# Fitting a minibinder to the sheet of a bacterial DUF3788 protein

The surface covered by this binder is a stretch of β-strands bordered by loops, where aromatic and aliphatic side chains lie among polar ones. It belongs to a bacterial DUF3788 domain-containing protein, and the binder is a 70-residue design with three helices. All structures and binding effects here are computed predictions, not experimental findings.

The target sequence: MTEETSESPSRLLNPEPPSEAIVSAWLGKQAYSYWQRLGQWIDEHYPDVFNPEWLYGGKKHGWSLRYKKSKSFCTFVPEKNRFLLVIVFGKSEREKVDALQPNLSKPTQSAYDAAPTYTDGKWLLLEINSLSILKDVELLLSAKRKPKSVRSVF

The starting binder: EEEEDAEDAARFLAELLFLARQSYSPEEAEELDKLHSLFSRRASKAGKGDYPELFEAFEKKIDKIIRASQ

The predicted pose of the binder on its target:
């Protein structure tokens, strides 16, 4: 099954929060590898900060995994063979992202520019389908919350 | 006192509505942007336990808007 399958019906609808085995099978090998890498990156750079929570959004939207402390950090959305990520930027966070925009890849810049701004923030949706986009996400998340002491080797 | 729970519910509903809009045209997305603030405000009044029913009610409003714009 490919991304041409309807995205809304492609959500996980299990009666219980999905296990990692269920997520792995749903996302497929490549998308699940990005899911694992981002989750590990968050754990390494924000140790013991977040308590990820599975939330069920009804039959149309299924399960999503929200990373939050007092406020939302990001949301992992598993679709059939696709890993989607939602990030919401408040006003001060947008100022930080605006300063780093030239360092983002073009697909991420385009998605950020197109992202709608509401009274509750600027809402970015990204499909995580490459290491380049994953690296952009690390920069974007760092702008939302300063990571613990980490050294970039690149 | 229940305002923080309602605010959390409003954020979650807004996330669901935001994800739903990815299948709509740019013109329909503009109308959904207006509804986002409305849904967020109304969801902040709803209890957390009503997330699925609240979202279904607002999805019906979205469907009506899309049909009316055709």
């Amino acid at each position: 099954m490919t991304e041409e399958t309807s995205e809304s019906p492609s959500r996980l609808l299990n009666p219980e929060p999905p296990s990692e085995a269920i997520v792995s099978a749903w996302l497929g090998k490549q998308a699940y590898s990005y899911w694992q890498r981002l989750g590990q990156w968050i754990d390494e750079h924000y140790p013991d900060v977040f308590n990820p929570e599975w939330l069920y959004g009804g039959k149309k939207h299924g399960w999503s995994l929200r990373y939050k402390k007092s406020k939302s950090f990001c949301t992992f959305v598993p679709e059939k063979n696709r890993f989607l990520l939602v990030i919401v930027f408040g006003k001060s966070e947008r100022e930080k992202v605006d300063a780093l925009q030239p360092n983002l890849s073009k697909p991420t810049q385009s998605a950020y520019d197109a992202a709608p701004t509401y009274t509750d923030g600027k809402w970015l949706l990204l499909e995580i389908n490459s290491l380049s986009i994953l690296k952009d996400v690390e920069l974007l998340l760092s702008a939302k919350r300063k990571p613990k002491s980490v050294r970039s080797v690149f | 006192e229940e305002e923080e729970d309602a605010e959390d519910a409003a954020r979650f509903l807004a996330e669901l509505l935001f994800l739903a809009r990815q299948s709509y045209s740019p013109e329909e997305a503009e109308e959904l942007d207006k509804l986002h603030s409305l849904f967020s405000r109304r969801a902040s009044k709803a209890g957390k336990g009503d997330y699925p029913e609240l979202f279904e009610a607002f999805e019906k409003k979205i469907d009506k808007i899309i049909r009316a714009s055709q």

Initially, the binder's first helix lies across the strands, touching target residues such as Val86 and Trp123, while its second meets the target loop carrying Tyr118 and Asp120. Each trial modifies the parent sequence, meaning the best design so far, and is judged against it.

## 1. Glu15Tyr, Leu16Gln and Phe55Thr

Binder Glu15 hydrogen-bonds to target Thr75 and rests on Trp123, Leu16 meets target Gly57 and His61, and Phe55 has no lasting contact. What do these three substitutions do to the interaction?

Nothing notable: it is predicted to hold, and the parent stays. Tyr15 trades the hydrogen bond for packing against target Ser64, Thr75, Val86 and Trp123, Gln16 keeps leucine's neighbors, and Thr55 makes no steady contact. Gains and losses may cancel.

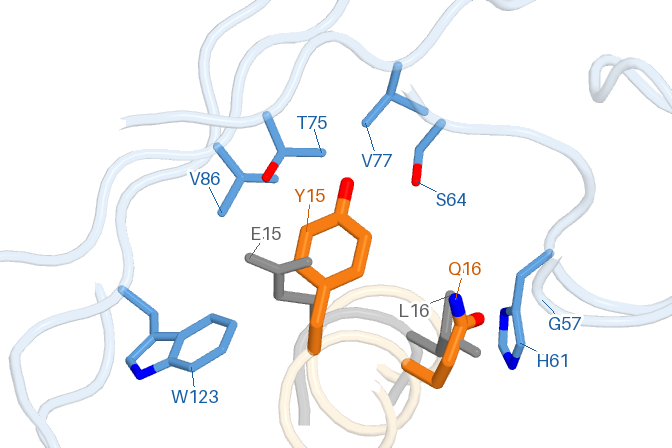
Glu15Tyr and Leu16Gln near target His61, Thr75 and Trp123, with old side chains gray, new ones orange and target residues blue. Here and below, any dashes link polar atoms that lie close in one sampled model; only those that persist from model to model count as bonds in the text.

## 2. Arg21Val

Binder Arg21 only grazes target Pro116 and Tyr118. Is the valine variant a stronger binder or a weaker one?

A weaker one, by prediction, and it is dropped. It cannot be placed reliably on the target. Arginine's light contacts hardly explain this, though its flexibility, charge or preference for helices may matter.

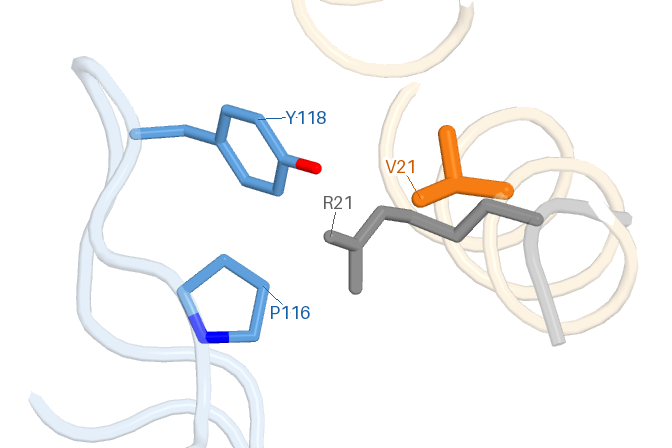
Arg21Val beside target Pro116 and Tyr118.

## 3. Arg11Tyr, Phe18Met and Ala20Pro

Binder Phe18 nestles among target Val86, Pro116, Trp123, Leu124 and Leu125. Binder Arg11 brushes target Arg66 and Ser72, and Ala20 brushes His61. How does changing all three affect binding?

It impairs predicted binding, leaving the position on the target uncertain, so the parent stands. Proline tends to break helices and methionine lacks phenylalanine's flat ring, but no single culprit can be identified.

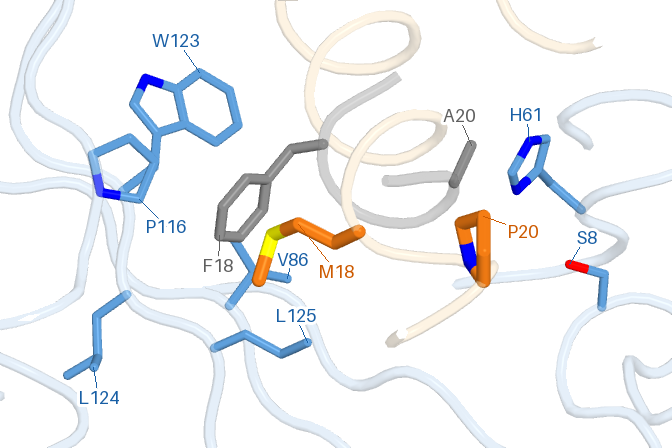
Phe18Met and Ala20Pro, overlaid on the parent's pose, near target His61, Val86 and Trp123.

## 4. Asp33Ile

Binder Asp33 lies against target Tyr118 and hydrogen-bonds to it. True or false: isoleucine here would favor binding?

False; it is expected to disfavor binding and is discarded. No dependable bound arrangement emerges, plausibly because isoleucine's hydrocarbon side chain cannot accept the hydrogen bond.

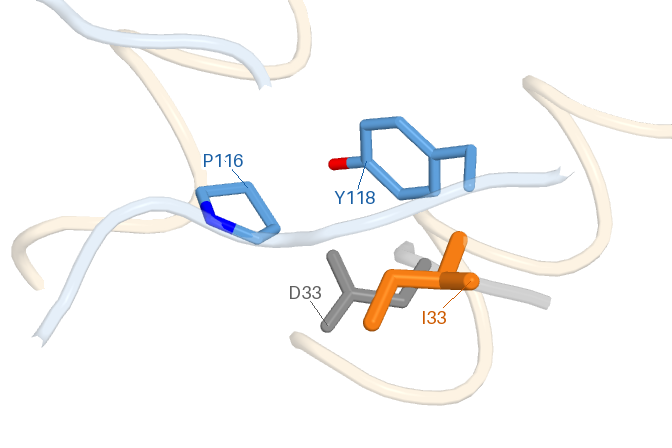
Asp33Ile, overlaid on the parent's pose, beside target Pro116 and Tyr118.

## 5. Ser37Gln

Binder Ser37 just reaches target Tyr118 and Thr119. Does glutamine make a weaker or stronger partner?

Far stronger, the prediction suggests, and this variant becomes the parent. Gln37 lies against Tyr118 and hydrogen-bonds to both the backbone and side chain of Thr119. Its extra length probably spans a gap that serine could not, delivering an amide able to both donate and accept hydrogen bonds.

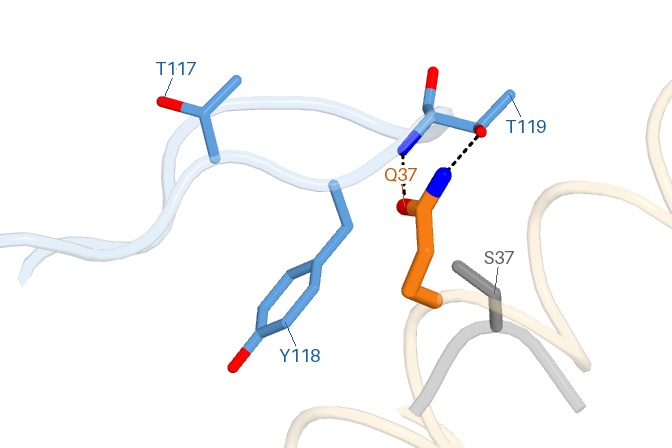
Ser37Gln beside target Thr117, Tyr118 and Thr119.

## 6. Ser40Thr

Binder Ser40 sits against target Thr119 and Asp120, hydrogen-bonding to the Thr119 backbone. Is threonine a gain or a loss for binding?

A predicted loss, so serine stays. Thr40 retains only the Asp120 contact, and binder His36 loses its own hydrogen bond to Asp120. The added methyl group may crowd a tight spot and disturb its neighbors.

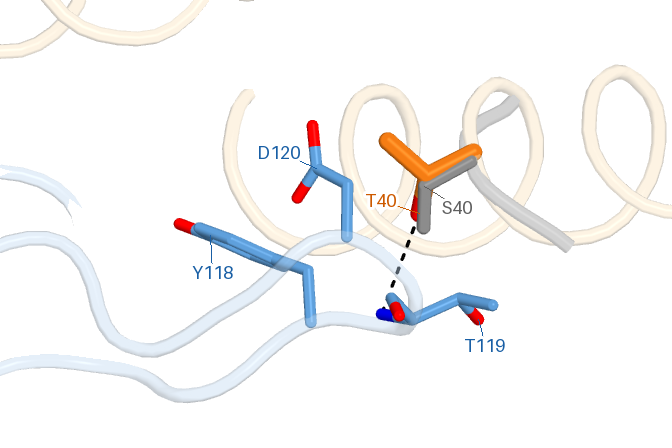
Ser40Thr beside target Tyr118, Thr119 and Asp120.

## 7. Leu16His, Phe18Tyr and Asp33Tyr

Binder Leu16 touches target Gly57 and His61, Phe18 occupies the hydrophobic patch around Trp123, and Asp33 bonds to Tyr118. What do these substitutions do to the interaction?

They loosen it greatly in the model and are abandoned. With no trustworthy placement, the cause is unclear. Burying a hydroxyl at position 18 or forcing a large ring into position 33 could each be costly.

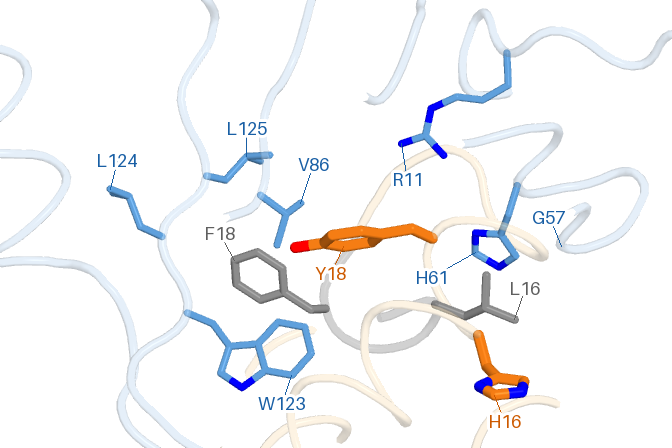
Phe18Tyr and Leu16His, overlaid on the parent's pose, near target His61, Val86 and Trp123.

## 8. Phe18Val

Here binder Phe18 changes alone, amid target Val86, Pro116 and residues 123 to 125. Does valine give a stronger binder or a weaker one?

A much weaker one is predicted, with no settled position on the target, so phenylalanine remains. Valine is hydrophobic too, but probably too short to fill the space. Shape seems to count as much as greasiness.

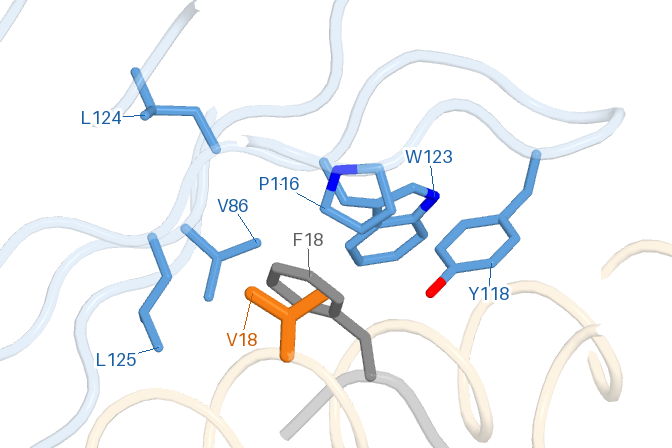
Phe18Val among target Val86, Pro116, Trp123 and Leu125.

## 9. Ala43Met

Binder Ala43, on the second helix, has no persistent target contact. How does methionine affect binding?

It enhances predicted binding and joins the parent sequence. Met43 makes no persistent contact either, so the interface offers no explanation. Better packing within the binder is one possibility.

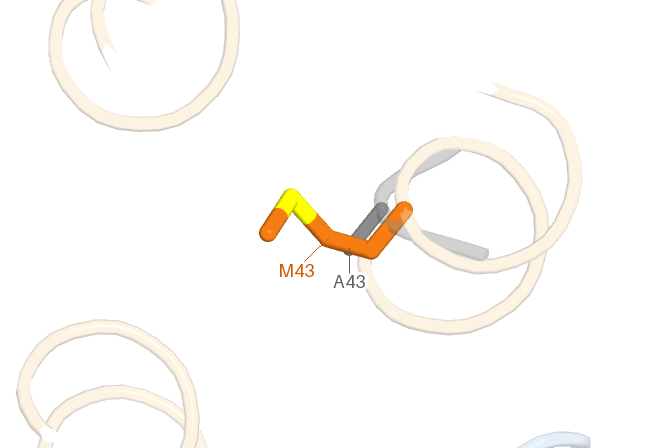
Ala43Met, with no target residue close enough to show.

## 10. Ser40Ala

Binder Ser40 still adjoins target Thr119 and Asp120 and bonds to the Thr119 backbone. True or false: alanine would favor binding?

False; computed binding is essentially unaffected, and the parent is retained. Ala40 touches both residues without the hydrogen bond. Together with the threonine result, this suggests that smallness matters more here than a hydroxyl.

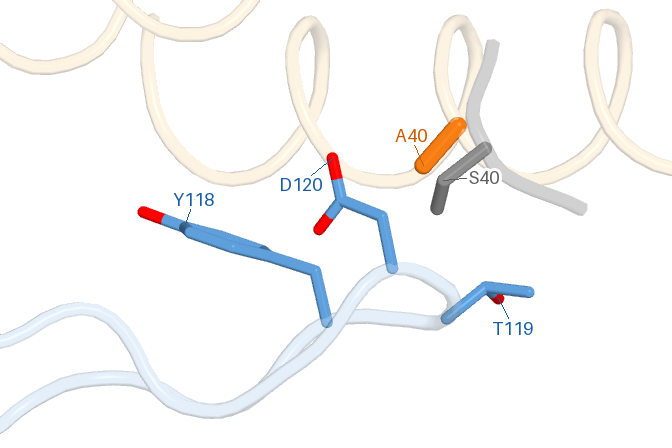
Ser40Ala beside target Tyr118, Thr119 and Asp120.

## 11. Arg21Trp

Binder Arg21 makes glancing contact with target Pro116 and Tyr118. Is the tryptophan variant a weaker or stronger partner?

Far weaker, it appears from the model, which finds no convincing placement. Arginine stays. Small and large hydrophobic replacements have both fared worse, hinting that this position prefers a flexible, polar side chain.

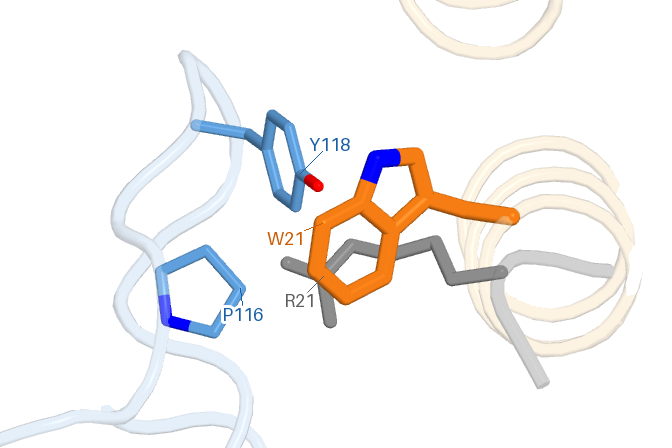
Arg21Trp beside target Pro116 and Tyr118.

## 12. Arg11His, Phe12His and Ser40Ala

Binder Arg11 now hydrogen-bonds to target Ser72 and touches Val88 and Trp123. Binder Phe12 covers target Leu55, Tyr56 and Gly57, while Ser40 bonds to the Thr119 backbone. Is this combination a gain or a loss?

A computed gain, and all three are carried forward. His11 keeps arginine's contacts and adds target Arg66, His12 touches only Leu55, and Ala40 rests on Thr119 and Asp120. Since Ser40Ala alone changed little, the histidines may be responsible. Mostly uncharged, His11 might suit the positive Arg66 better than arginine does.

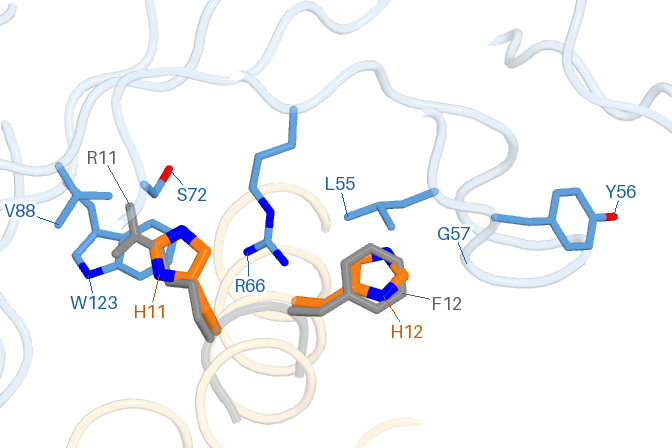
Arg11His and Phe12His near target Leu55, Arg66, Ser72 and Trp123.

## 13. Gln22Ala, His36Arg and Ser44Asp

Binder Gln22 hydrogen-bonds to the target's Arg11 and Glu79 and touches Leu125. Binder His36 lies against target Tyr118 and Trp123 and bonds to Asp120, while Ser44 skims Thr119. What happens to the interaction?

It is predicted to loosen sharply, with the bound arrangement in doubt, and the parent stands. Losing glutamine's hydrogen bonds or histidine's compact ring could hurt, but the effects cannot be separated.

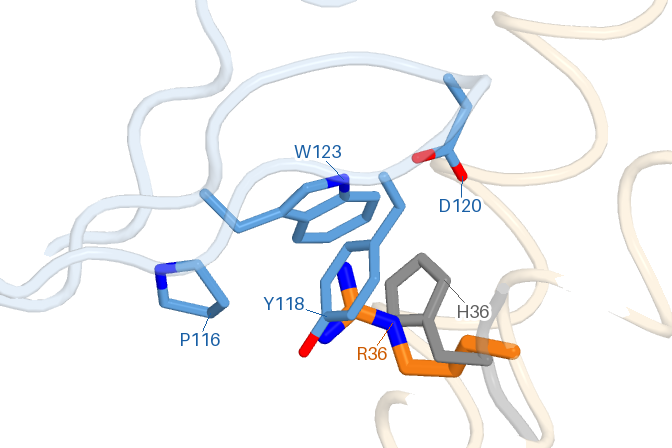
His36Arg, overlaid on the parent's pose, near target Tyr118, Asp120 and Trp123.

## 14. Glu4Gln

Binder Glu4, early in the first helix, has no regular partner on the target. Does glutamine make a stronger binder or a weaker one?

Neither; it is modelled to bind equivalently and is not adopted. Gln4 touches target Ser70 and hydrogen-bonds to its backbone, while binder His11 loses contact with Arg66. The two changes may offset each other.

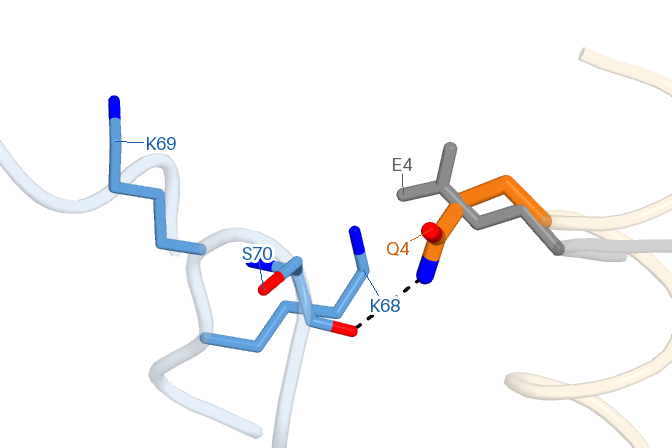
Glu4Gln near target Lys68, Lys69 and Ser70.

## 15. Ala14Arg, Leu16Tyr and Ile66Ala

Binder Ala14 sits on target Trp123, Leu16 on Gly57 and His61, and Ile66 on Lys60. How do these substitutions affect binding?

They severely impair predicted binding and are rejected. No reliable complex emerges. Arginine may not fit where alanine's methyl group meets Trp123, although either other change could contribute.

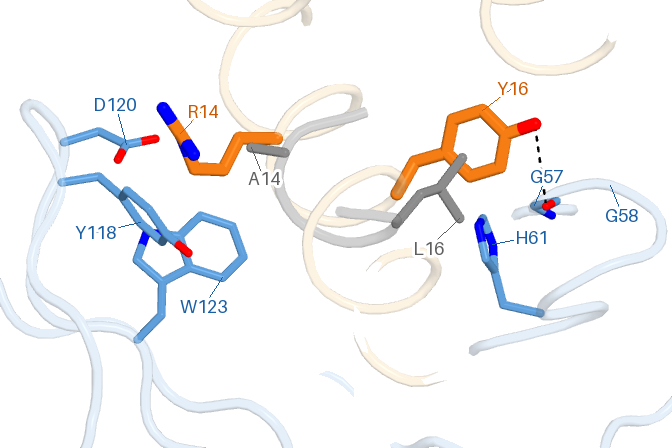
Leu16Tyr and Ala14Arg near target Gly57, His61 and Trp123.

## 16. Ser44Ala

Binder Ser44 lies just within reach of target Thr119. True or false: alanine would favor binding?

False; predicted binding is about the same, so serine remains. Ala44 is equally peripheral, suggesting that the hydroxyl contributes little.

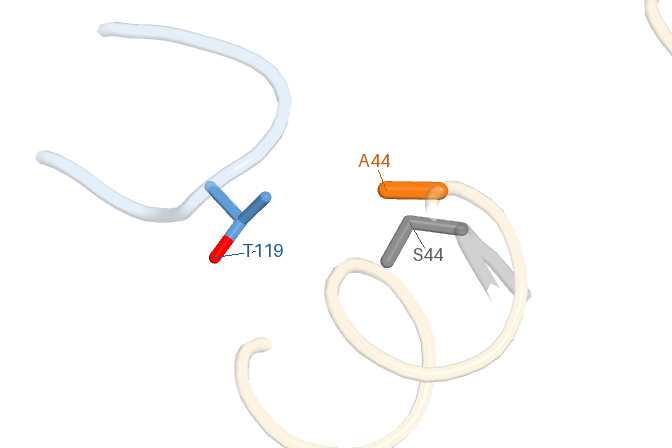
Ser44Ala near target Thr119.

## 17. Glu4Gln, Phe55Ile and Ile66Glu

Binder Glu4 and Phe55 lack steady target contacts, while Ile66 leans on target Lys60. Is this variant a weaker or stronger partner?

Stronger, according to the model, and it becomes the parent. Gln4 bonds to the backbone of target Ser70, Ile55 stays off the interface, Glu66 rests against Lys60, and binder His11 loses target Val88. Glu4Gln alone made little difference, which points toward the other two or the combination. Glutamate's charge may complement the lysine, though no salt bridge appears.

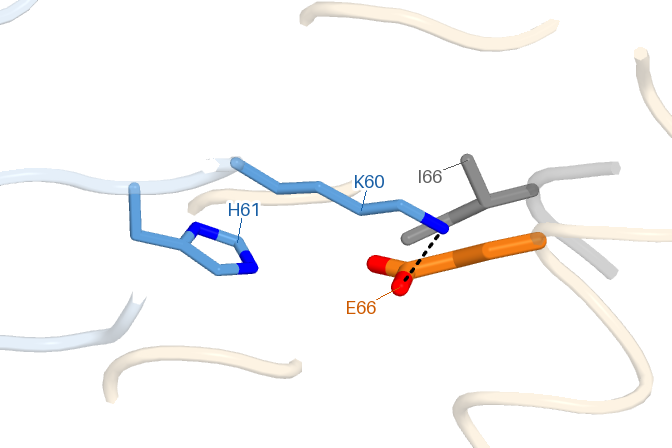
Ile66Glu beside target Lys60 and His61.

## 18. Ile62Phe

Binder Ile62, on the third helix, makes no sustained contact with the target. Is phenylalanine a gain or a loss?

A predicted gain, and it is kept. Phe62 reaches target His61, although binder Gln22 loses its hydrogen bond to target Arg11. The longer, flat side chain probably offers packing that isoleucine could not.

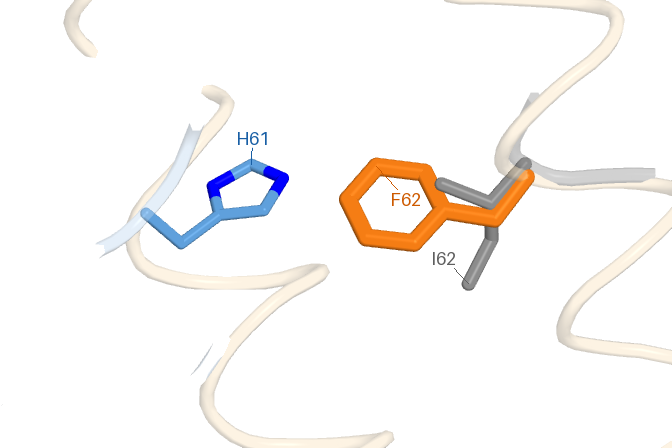
Ile62Phe beside target His61.

## 19. Arg41Glu

Binder Arg41 scarcely meets target Thr119. What does reversing its charge do to the interaction?

Very little; the modelled interaction holds, and the parent is unchanged. Glu41 is just as marginal, so charge here seems unimportant.

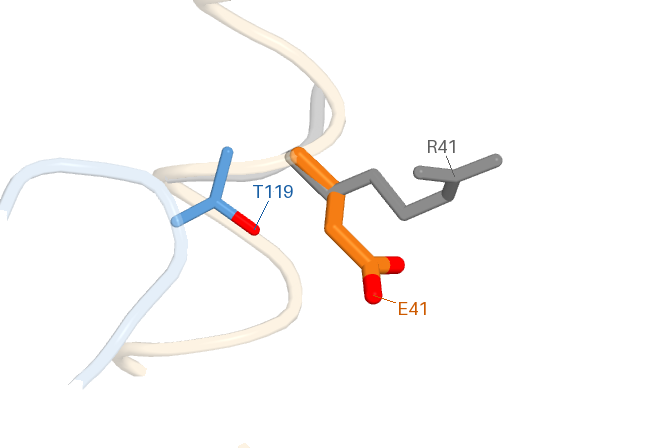
Arg41Glu near target Thr119.

## What this target wants

The best design comes from trial 18 and carries Glu4Gln, Arg11His, Phe12His, Ser37Gln, Ser40Ala, Ala43Met, Phe55Ile, Ile62Phe and Ile66Glu. It is predicted to bind far better than the starting design, with a confidently modelled interface.

Its sequence: EEEQDAEDAAHHLAELLFLARQSYSPEEAEELDKLHQLFARRMSKAGKGDYPELIEAFEKKFDKIERASQ

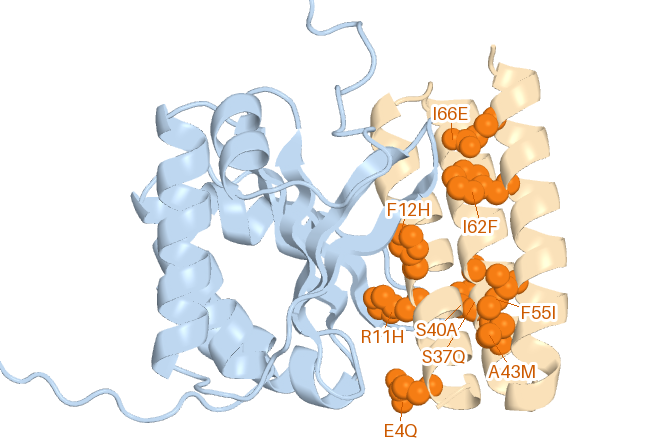
The final complex, with the target pale blue, the binder pale orange and side chains that differ from the start shown as orange spheres.

On the binder's first helix, the predictions favor a hydrophobic center, with Phe18 filling the patch around target Val86 and Trp123, flanked by Ala14 and Leu19. Polar residues surround it. In the final model, binder Asp8 and Glu15 form salt bridges with target Lys68 and Arg66, respectively, and Gln22 bonds to target Glu79. Histidines at binder positions 11 and 12 fit, though they were never tested separately.

On the second helix, they favor hydrogen-bonding side chains that reach the target loop: Asp33 to Tyr118, His36 to Asp120 and especially Gln37 to Thr119. Binder position 40 should stay small. On the third helix, they favor an aromatic ring at position 62 against target His61, to which binder Glu66 also hydrogen-bonds in the final model.

The predictions argue against shrinking the binder's Phe18, making Arg21 or Asp33 hydrophobic, or putting a branched side chain at position 40. Binder positions 41 and 44 look more forgiving, judging by the single substitutions tried there.